The target is the 16S rRNA (guanine(966)-N(2))-methyltransferase RsmD from a Nitrospinota bacterium.

Target sequence: MRIIAGVAKGRRLATLRTLALRPTPARVREALFNILGDRICDAHVADLFAGTGAFGLEALSRGAGRVVFVEVHEPACRVIAKNLRVCGLTERASVWQIDALKALPLLKAAGETFDLIFLDPPYQTPLVEDTLEQLEDGVLLAPEGRVVAEHFFKRTLQDQYGRLSRVRVARSGDVALSFYHAIGR

Starting binder: DDPEIKRFSQEELINALARQIDRTMRRLRAAIDGGDLEGAERQARKLAKVAGMLEKELREARQ

The two are predicted to dock like this:
Amino acid sequence: MRIIAGVAKGRRLATLRTLALRPTPARVREALFNILGDRICDAHVADLFAGTGAFGLEALSRGAGRVVFVEVHEPACRVIAKNLRVCGLTERASVWQIDALKALPLLKAAGETFDLIFLDPPYQTPLVEDTLEQLEDGVLLAPEGRVVAEHFFKRTLQDQYGRLSRVRVARSGDVALSFYHAIGR
Amino acid sequence: DDPEIKRFSQEELINALARQIDRTMRRLRAAIDGGDLEGAERQARKLAKVAGMLEKELREARQ
Repeated sequence: MRIIAGVAKGRRLATLRTLALRPTPARVREALFNILGDRICDAHVADLFAGTGAFGLEALSRGAGRVVFVEVHEPACRVIAKNLRVCGLTERASVWQIDALKALPLLKAAGETFDLIFLDPPYQTPLVEDTLEQLEDGVLLAPEGRVVAEHFFKRTLQDQYGRLSRVRVARSGDVALSFYHAIGR
Repeated sequence: DDPEIKRFSQEELINALARQIDRTMRRLRAAIDGGDLEGAERQARKLAKVAGMLEKELREARQ
């Protein structure tokens, strides 16, 4: 698995063999970042189900200002930290070893806001819906911020979760990316 | 352990959940006072979920 673009383009990322990484579809990452465009430049980003950090590392390589990686498994957190060091990106990152749903109250208590919140939870769980419901008050979103959920294309997500309104669905193969922004009150 | 990796104490999580309950209660009251019953219902559901998370953490903290 390699960084696609930016200052770390072409760098090979360390992975976890024992967790048999579910697809790291470069095509999906490329499509996502093509849609995000210049929005990633200097962006404050949360990678809520970070795994070995492929999404958040790509964001940093492409010029994200800061990434918070949330990952519950200690070995995966160590891989993220190693990849950050190899890419020279450690100073723009924080790695939180914690369950994503527990991270959200902590991020809110810290007063954090994000230009982009990415979530790629396991497909066979309700975690995508559970996480969107916890994000629905929009408190963690900066102005013009987006929540992007990666999910199996046949999983039906709601067009609205509280203040989050879906503005786009992009599909690449069996993967869908749903984009939400915060609406009014 | 890697110094870049931030871990959280159970006390930090308990305090964060308690603050989220406070915030959710304020939004629930505001929705009721403003006649937004659908919003109030959403806040009440969120309150139940966060209270459940806090109960679990408190039970684990006691043993």

All structures and binding outcomes here are predictions from modelled complexes, not measurements.

In the binder's opening loop, K6 forms backbone hydrogen bonds with target V95 and Q97 and leans on W96, while F8 rests against target W96, I98 and L106. What does K6R/F8P do?

It gives a predicted gain and becomes the incumbent, the design on which further edits are made. R6 and P8 keep the same partners, so the contacts do not explain the difference.

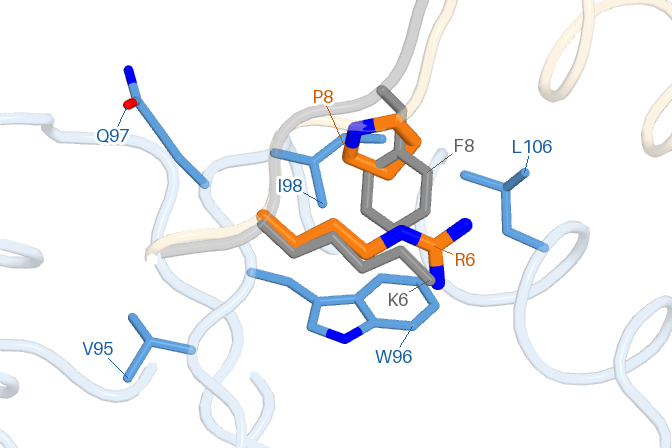
K6R/F8P beside target V95, W96, Q97, I98 and L106, with old side chains gray, new ones orange and target residues blue. The close-ups each come from a single predicted structure, whose polar contacts are dashed; a bond that most other predictions lack is treated as absent in the text.

Binder P8 now covers that hydrophobic patch, G34 in helix 1 has no steady target contact, and K49 in helix 2 forms salt bridges with target D130 and E133. How does P8F/G34A/K49R fare?

The model finds it less likely to bind, and the incumbent stays. F8 covers the same patch, while R49 bridges only to target E133. The missing bridge may matter, but no edit is isolated.

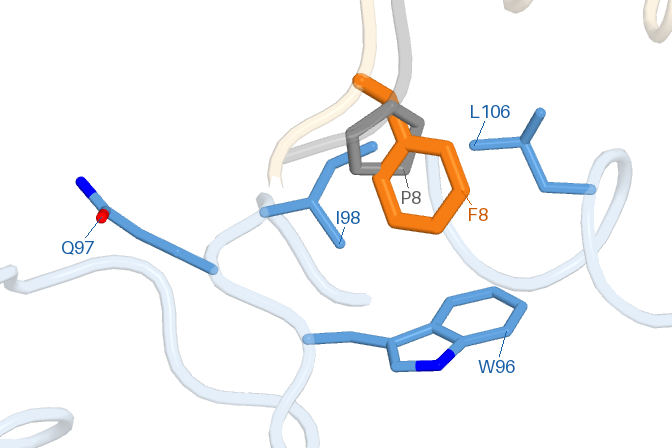
P8F beside target W96, Q97, I98 and L106.

At the binder's tip, D1 grazes target R85, and V50 in helix 2 has no steady target partner. Does D1N/V50L make a difference?

Predicted binding is about level, and neither edit is kept. N1 makes a hydrogen bond involving backbone with target T90, and L50 brushes target Q134, contacts perhaps too peripheral to count.

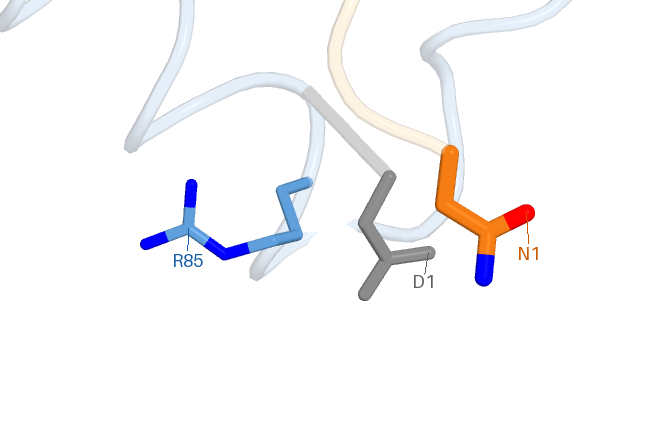
D1N near target R85.

What about E12A/K49R, given that binder E12 in helix 1 only skims target L106 and binder K49 pairs with target D130 and E133?

The prediction is essentially unchanged, so the incumbent holds. A12 still skims target L106, and R49 keeps both bridges while adding a hydrogen bond to the backbone of target D130. Either positive side chain seems to suit this acidic patch.

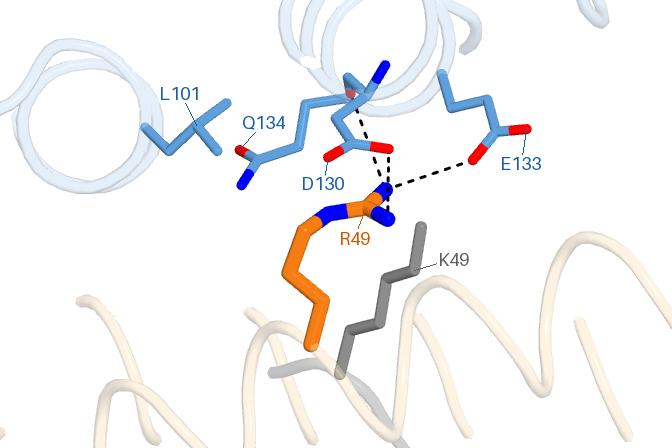
K49R beside target L101, D130, E133 and Q134.

Along the binder's helix 1, R19 grazes target A109 and Q20 lies against target P105, while K49 in helix 2 holds its salt bridges. What follows from R19T/Q20V/K49R?

A large predicted loss follows, and the edits are dropped. T19 and V20 both meet target P105, and R49 bridges only to target D130. The whole binder shifts, separating its P8, L13 and L17 from target W96, L106 and P105, respectively. That disturbed packing is a plausible cause, though it cannot be pinned on one edit.

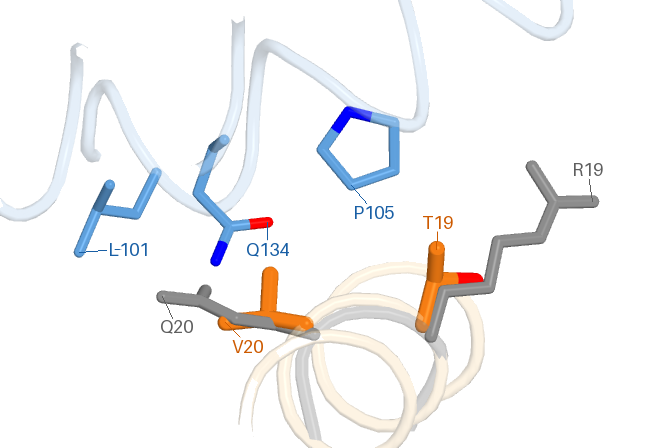
R19T/Q20V near target L101, P105 and Q134, with the old binder laid onto the new pose.

Binder I5, in the loop, nestles among target C77, R78, V95 and Q97. P8 covers target W96, I98 and L106, and R19 grazes target A109. How does I5L/P8I/R19Y compare?

It is far less likely to bind, by the model, and is set aside. The binder cannot be placed reliably, so there are no new contacts to explain the loss. Reshaping two packed loop residues together may spoil the fit.

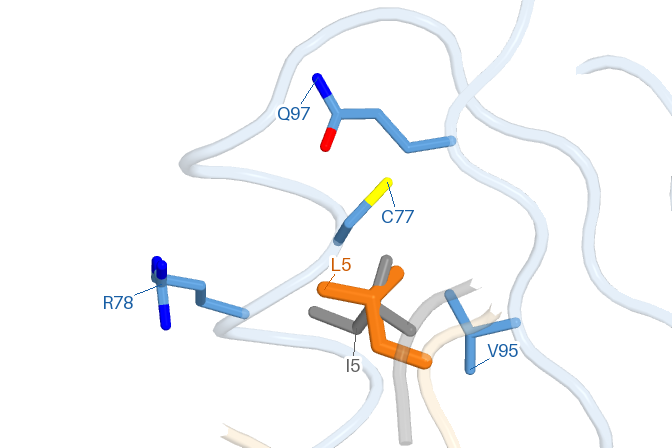
I5L with target C77, R78, V95 and Q97.

In the binder's loop, P3 touches target A81, L84 and T90, and R7 lies along target Q97. In helix 2, E57 pairs with target K102. What comes of P3Y/R7T/E57W?

The incumbent stands, as the predicted loss is large. Y3 adds packing with target A93 and V95 and hydrogen bonds to the target backbone at A93 and S94. However, T7 hardly reaches target Q97, W57 trades its salt bridge for packing, and binder D2 loses its bridge to target R85. These losses may outweigh the tyrosine's new contacts.

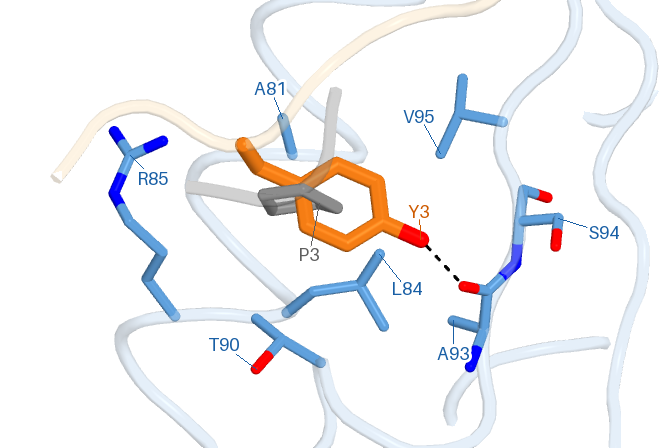
P3Y among target A81, L84, R85, T90, A93, S94 and V95.

R7A/K49S shortens the binder side chain lying along target Q97 and the one bridging to target D130 and E133. What is the effect?

By the model, binding becomes much less likely, and both edits are discarded. A7 scarcely meets target Q97, and S49 has no steady partner. Reach and positive charge probably matter at one or both sites, and both trials that shorten R7 fare badly.

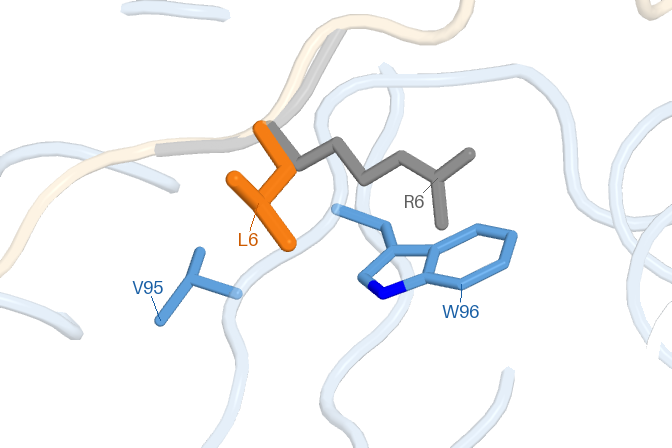
R7A beside target Q97.

Binder A16 in helix 1 sits against target P105 and L106. In helix 2, K46 bridges to target D137 but lies near the like charge of target K108. Where does A16L/K46E lead?

It leads to a predicted loss and is not kept. L16 extends to target A109, but E46 puts a negative charge beside target D137, which also loses its bridge to binder R27. Repulsion is a likely reason, although the bulkier leucine could contribute.

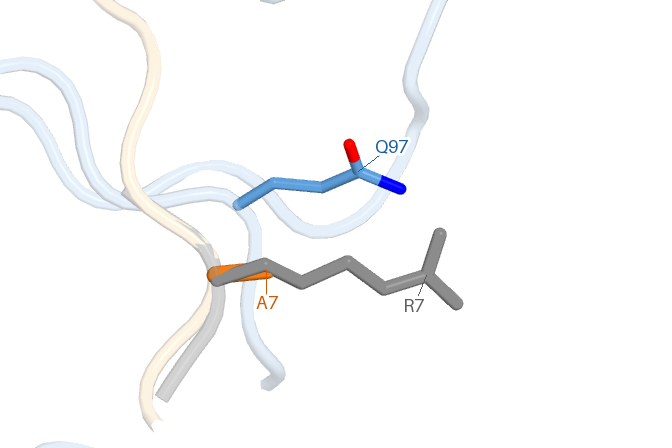
R7A beside target Q97.



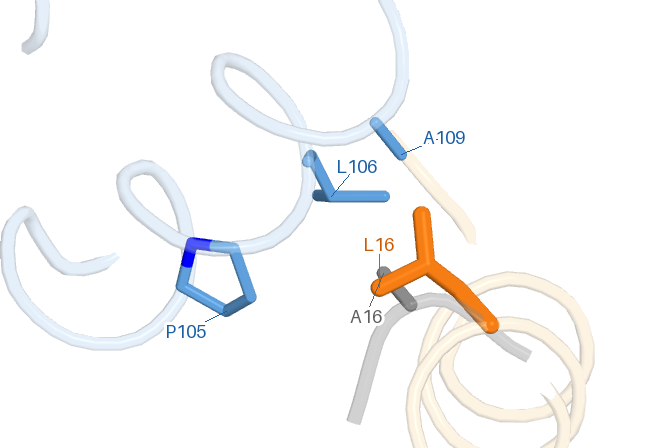
A16L against target P105, L106 and A109.

Binder R27 in helix 1 and R42 in helix 2 form salt bridges with target D137 and E136, respectively. What happens with R27H/R42I?

There is no clear predicted change, and the incumbent remains. Neither new residue holds a steady target contact, which suggests that these bridges contribute little, as is common for charge pairs exposed to water.

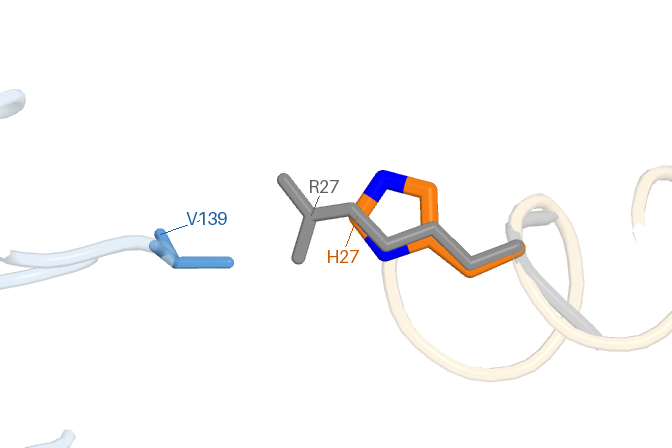
R27H near target V139, with the old binder laid onto the new pose.

Binder P8 still rests on target W96, I98 and L106, K46 lies near target K108 and D137, and K49 pairs with target D130 and E133. How does P8F/K46M/K49R turn out?

The model rates it more likely to bind, making it the incumbent. F8 keeps the hydrophobic patch, M46 settles against target Q134, and R49 bridges to target E133 and E136. Binder R45 also gains a bridge to E136. Since P8F/K49R loses when accompanied by G34A, K46M is the likeliest source of the gain, perhaps because it adds packing without repelling either nearby charge. The comparison is imperfect, as G34A may have its own cost.

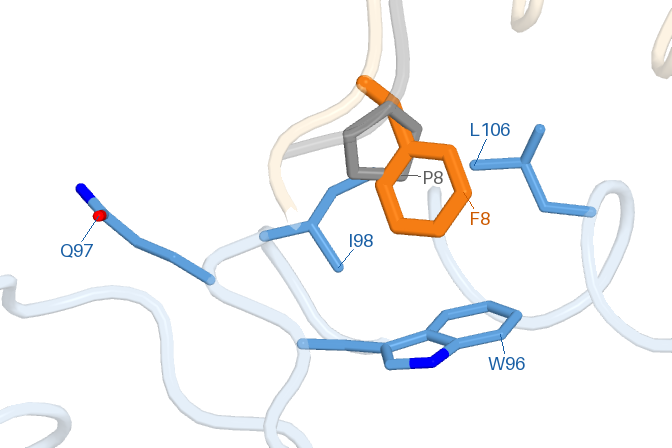
P8F against target W96, Q97, I98 and L106.

Back in the binder's loop, E4 bridges to target R85 and touches T90, R6 pairs with the backbone of target V95 and Q97, and F8 covers the patch around target W96. What does E4N/R6K/F8M bring?

It brings a predicted loss, leaving the incumbent in place. K6 preserves the backbone bonds and M8 the same packing partners, but N4 retains only target T90, and binder R45 loses its bridge to target E136. The missing charge pairs offer the simplest explanation, though the other edits may share the cost.

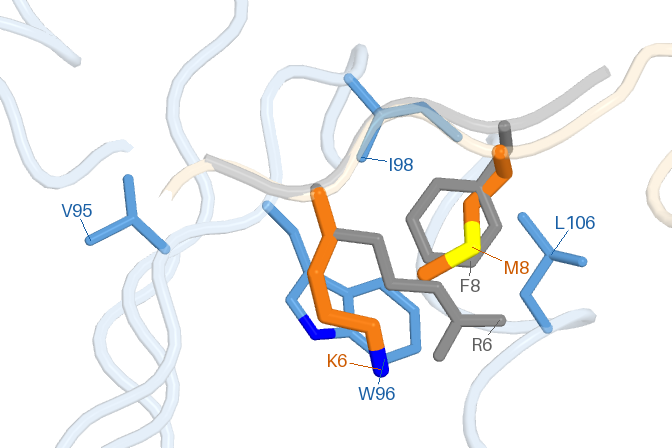
R6K/F8M beside target V95, W96, I98 and L106.

Binder R23 in helix 1 just reaches target K108, and Q43 in helix 2 has no steady target contact. Does R23Q/Q43E matter?

It yields a predicted gain, and both edits are carried forward. Neither new residue steadily touches the target, although binder Q20 now lies against target K108. Less positive charge near that lysine may help, but direct contacts explain little here.

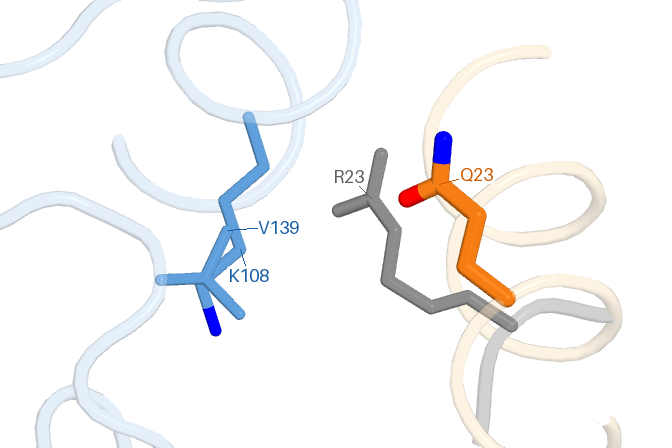
R23Q near target K108 and V139.

On the binder's helices, L17 leans on target P105, R27 pairs with target D137, and E57 pairs with target K102. What results from L17I/R27K/E57K?

This design is less likely to bind, by the model, and is passed over. I17 still meets target P105, but K27 loses its bridge and only brushes target V139, while K57 faces the like charge of target K102. Because the R27 bridge seems dispensable in an earlier trial, the charge reversal is the stronger suspect.

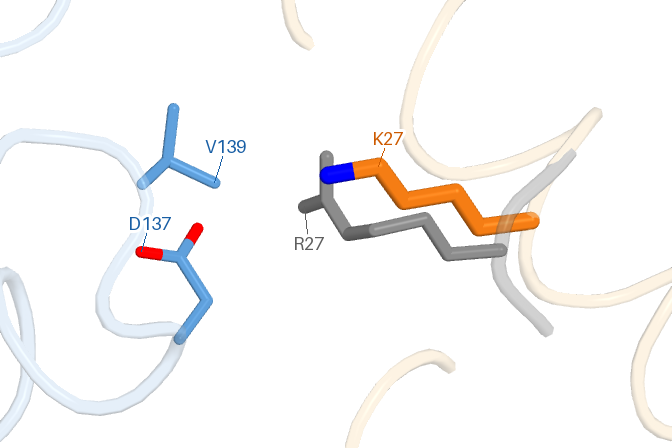
R27K near target D137 and V139.

Binder I5 now touches target C77, R78 and V95. In helix 1, Q20 touches target K108 and M25 has no steady target contact. How does I5F/Q20V/M25S do?

A predicted gain makes it the incumbent. F5 keeps the old partners and also reaches target E74 and Q97, V20 fits against target P105, K108 and A109, and S25 stays out of contact. Broader packing at either site could be responsible. Q20V also appears in an earlier large loss, so valine there is evidently not harmful in every setting.

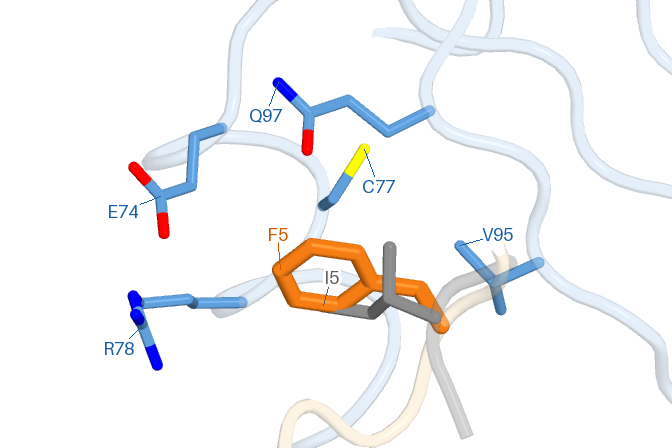
I5F among target E74, C77, R78, V95 and Q97.

This last incumbent is the best design overall, a large predicted gain over the start with a confidently modelled interface. It carries I5F/K6R/Q20V/R23Q/M25S/Q43E/K46M/K49R.

Final binder: DDPEFRRFSQEELINALARVIDQTSRRLRAAIDGGDLEGAEREARMLARVAGMLEKELREARQ

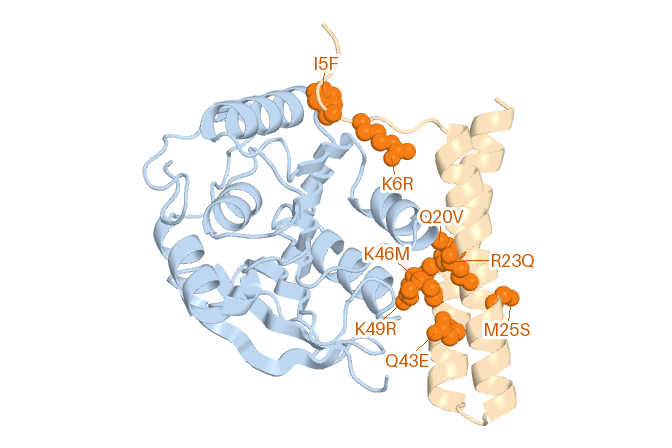
The final complex, with the target pale blue, the binder pale orange and side chains that differ from the start as orange spheres.

The predictions favor a binder whose loop pairs with the target strand at V95 and Q97. Binder position 6 supplies those backbone bonds. Around it, the favored design has an acid at 4 for target R85, an aromatic ring at 5 between the target's helix and strand, a long arginine at 7 for target E74 and Q97, and a nonpolar residue at 8 over target W96, I98 and L106.

On the helices, the predictions favor nonpolar side chains at binder positions 13, 16, 17, 20 and 53 around target P105 and L106, and an uncharged methionine at 46 against target Q134. Charges frame this packing, positive at binder 45 and 49 for target E133 and E136, and negative at 57 for target K102. Since edits come in groups, these assignments are inferences. The predictions argue against shortening binder R7, giving up the bridges to target R85 or K102, or placing an acid at binder 46 beside target D137.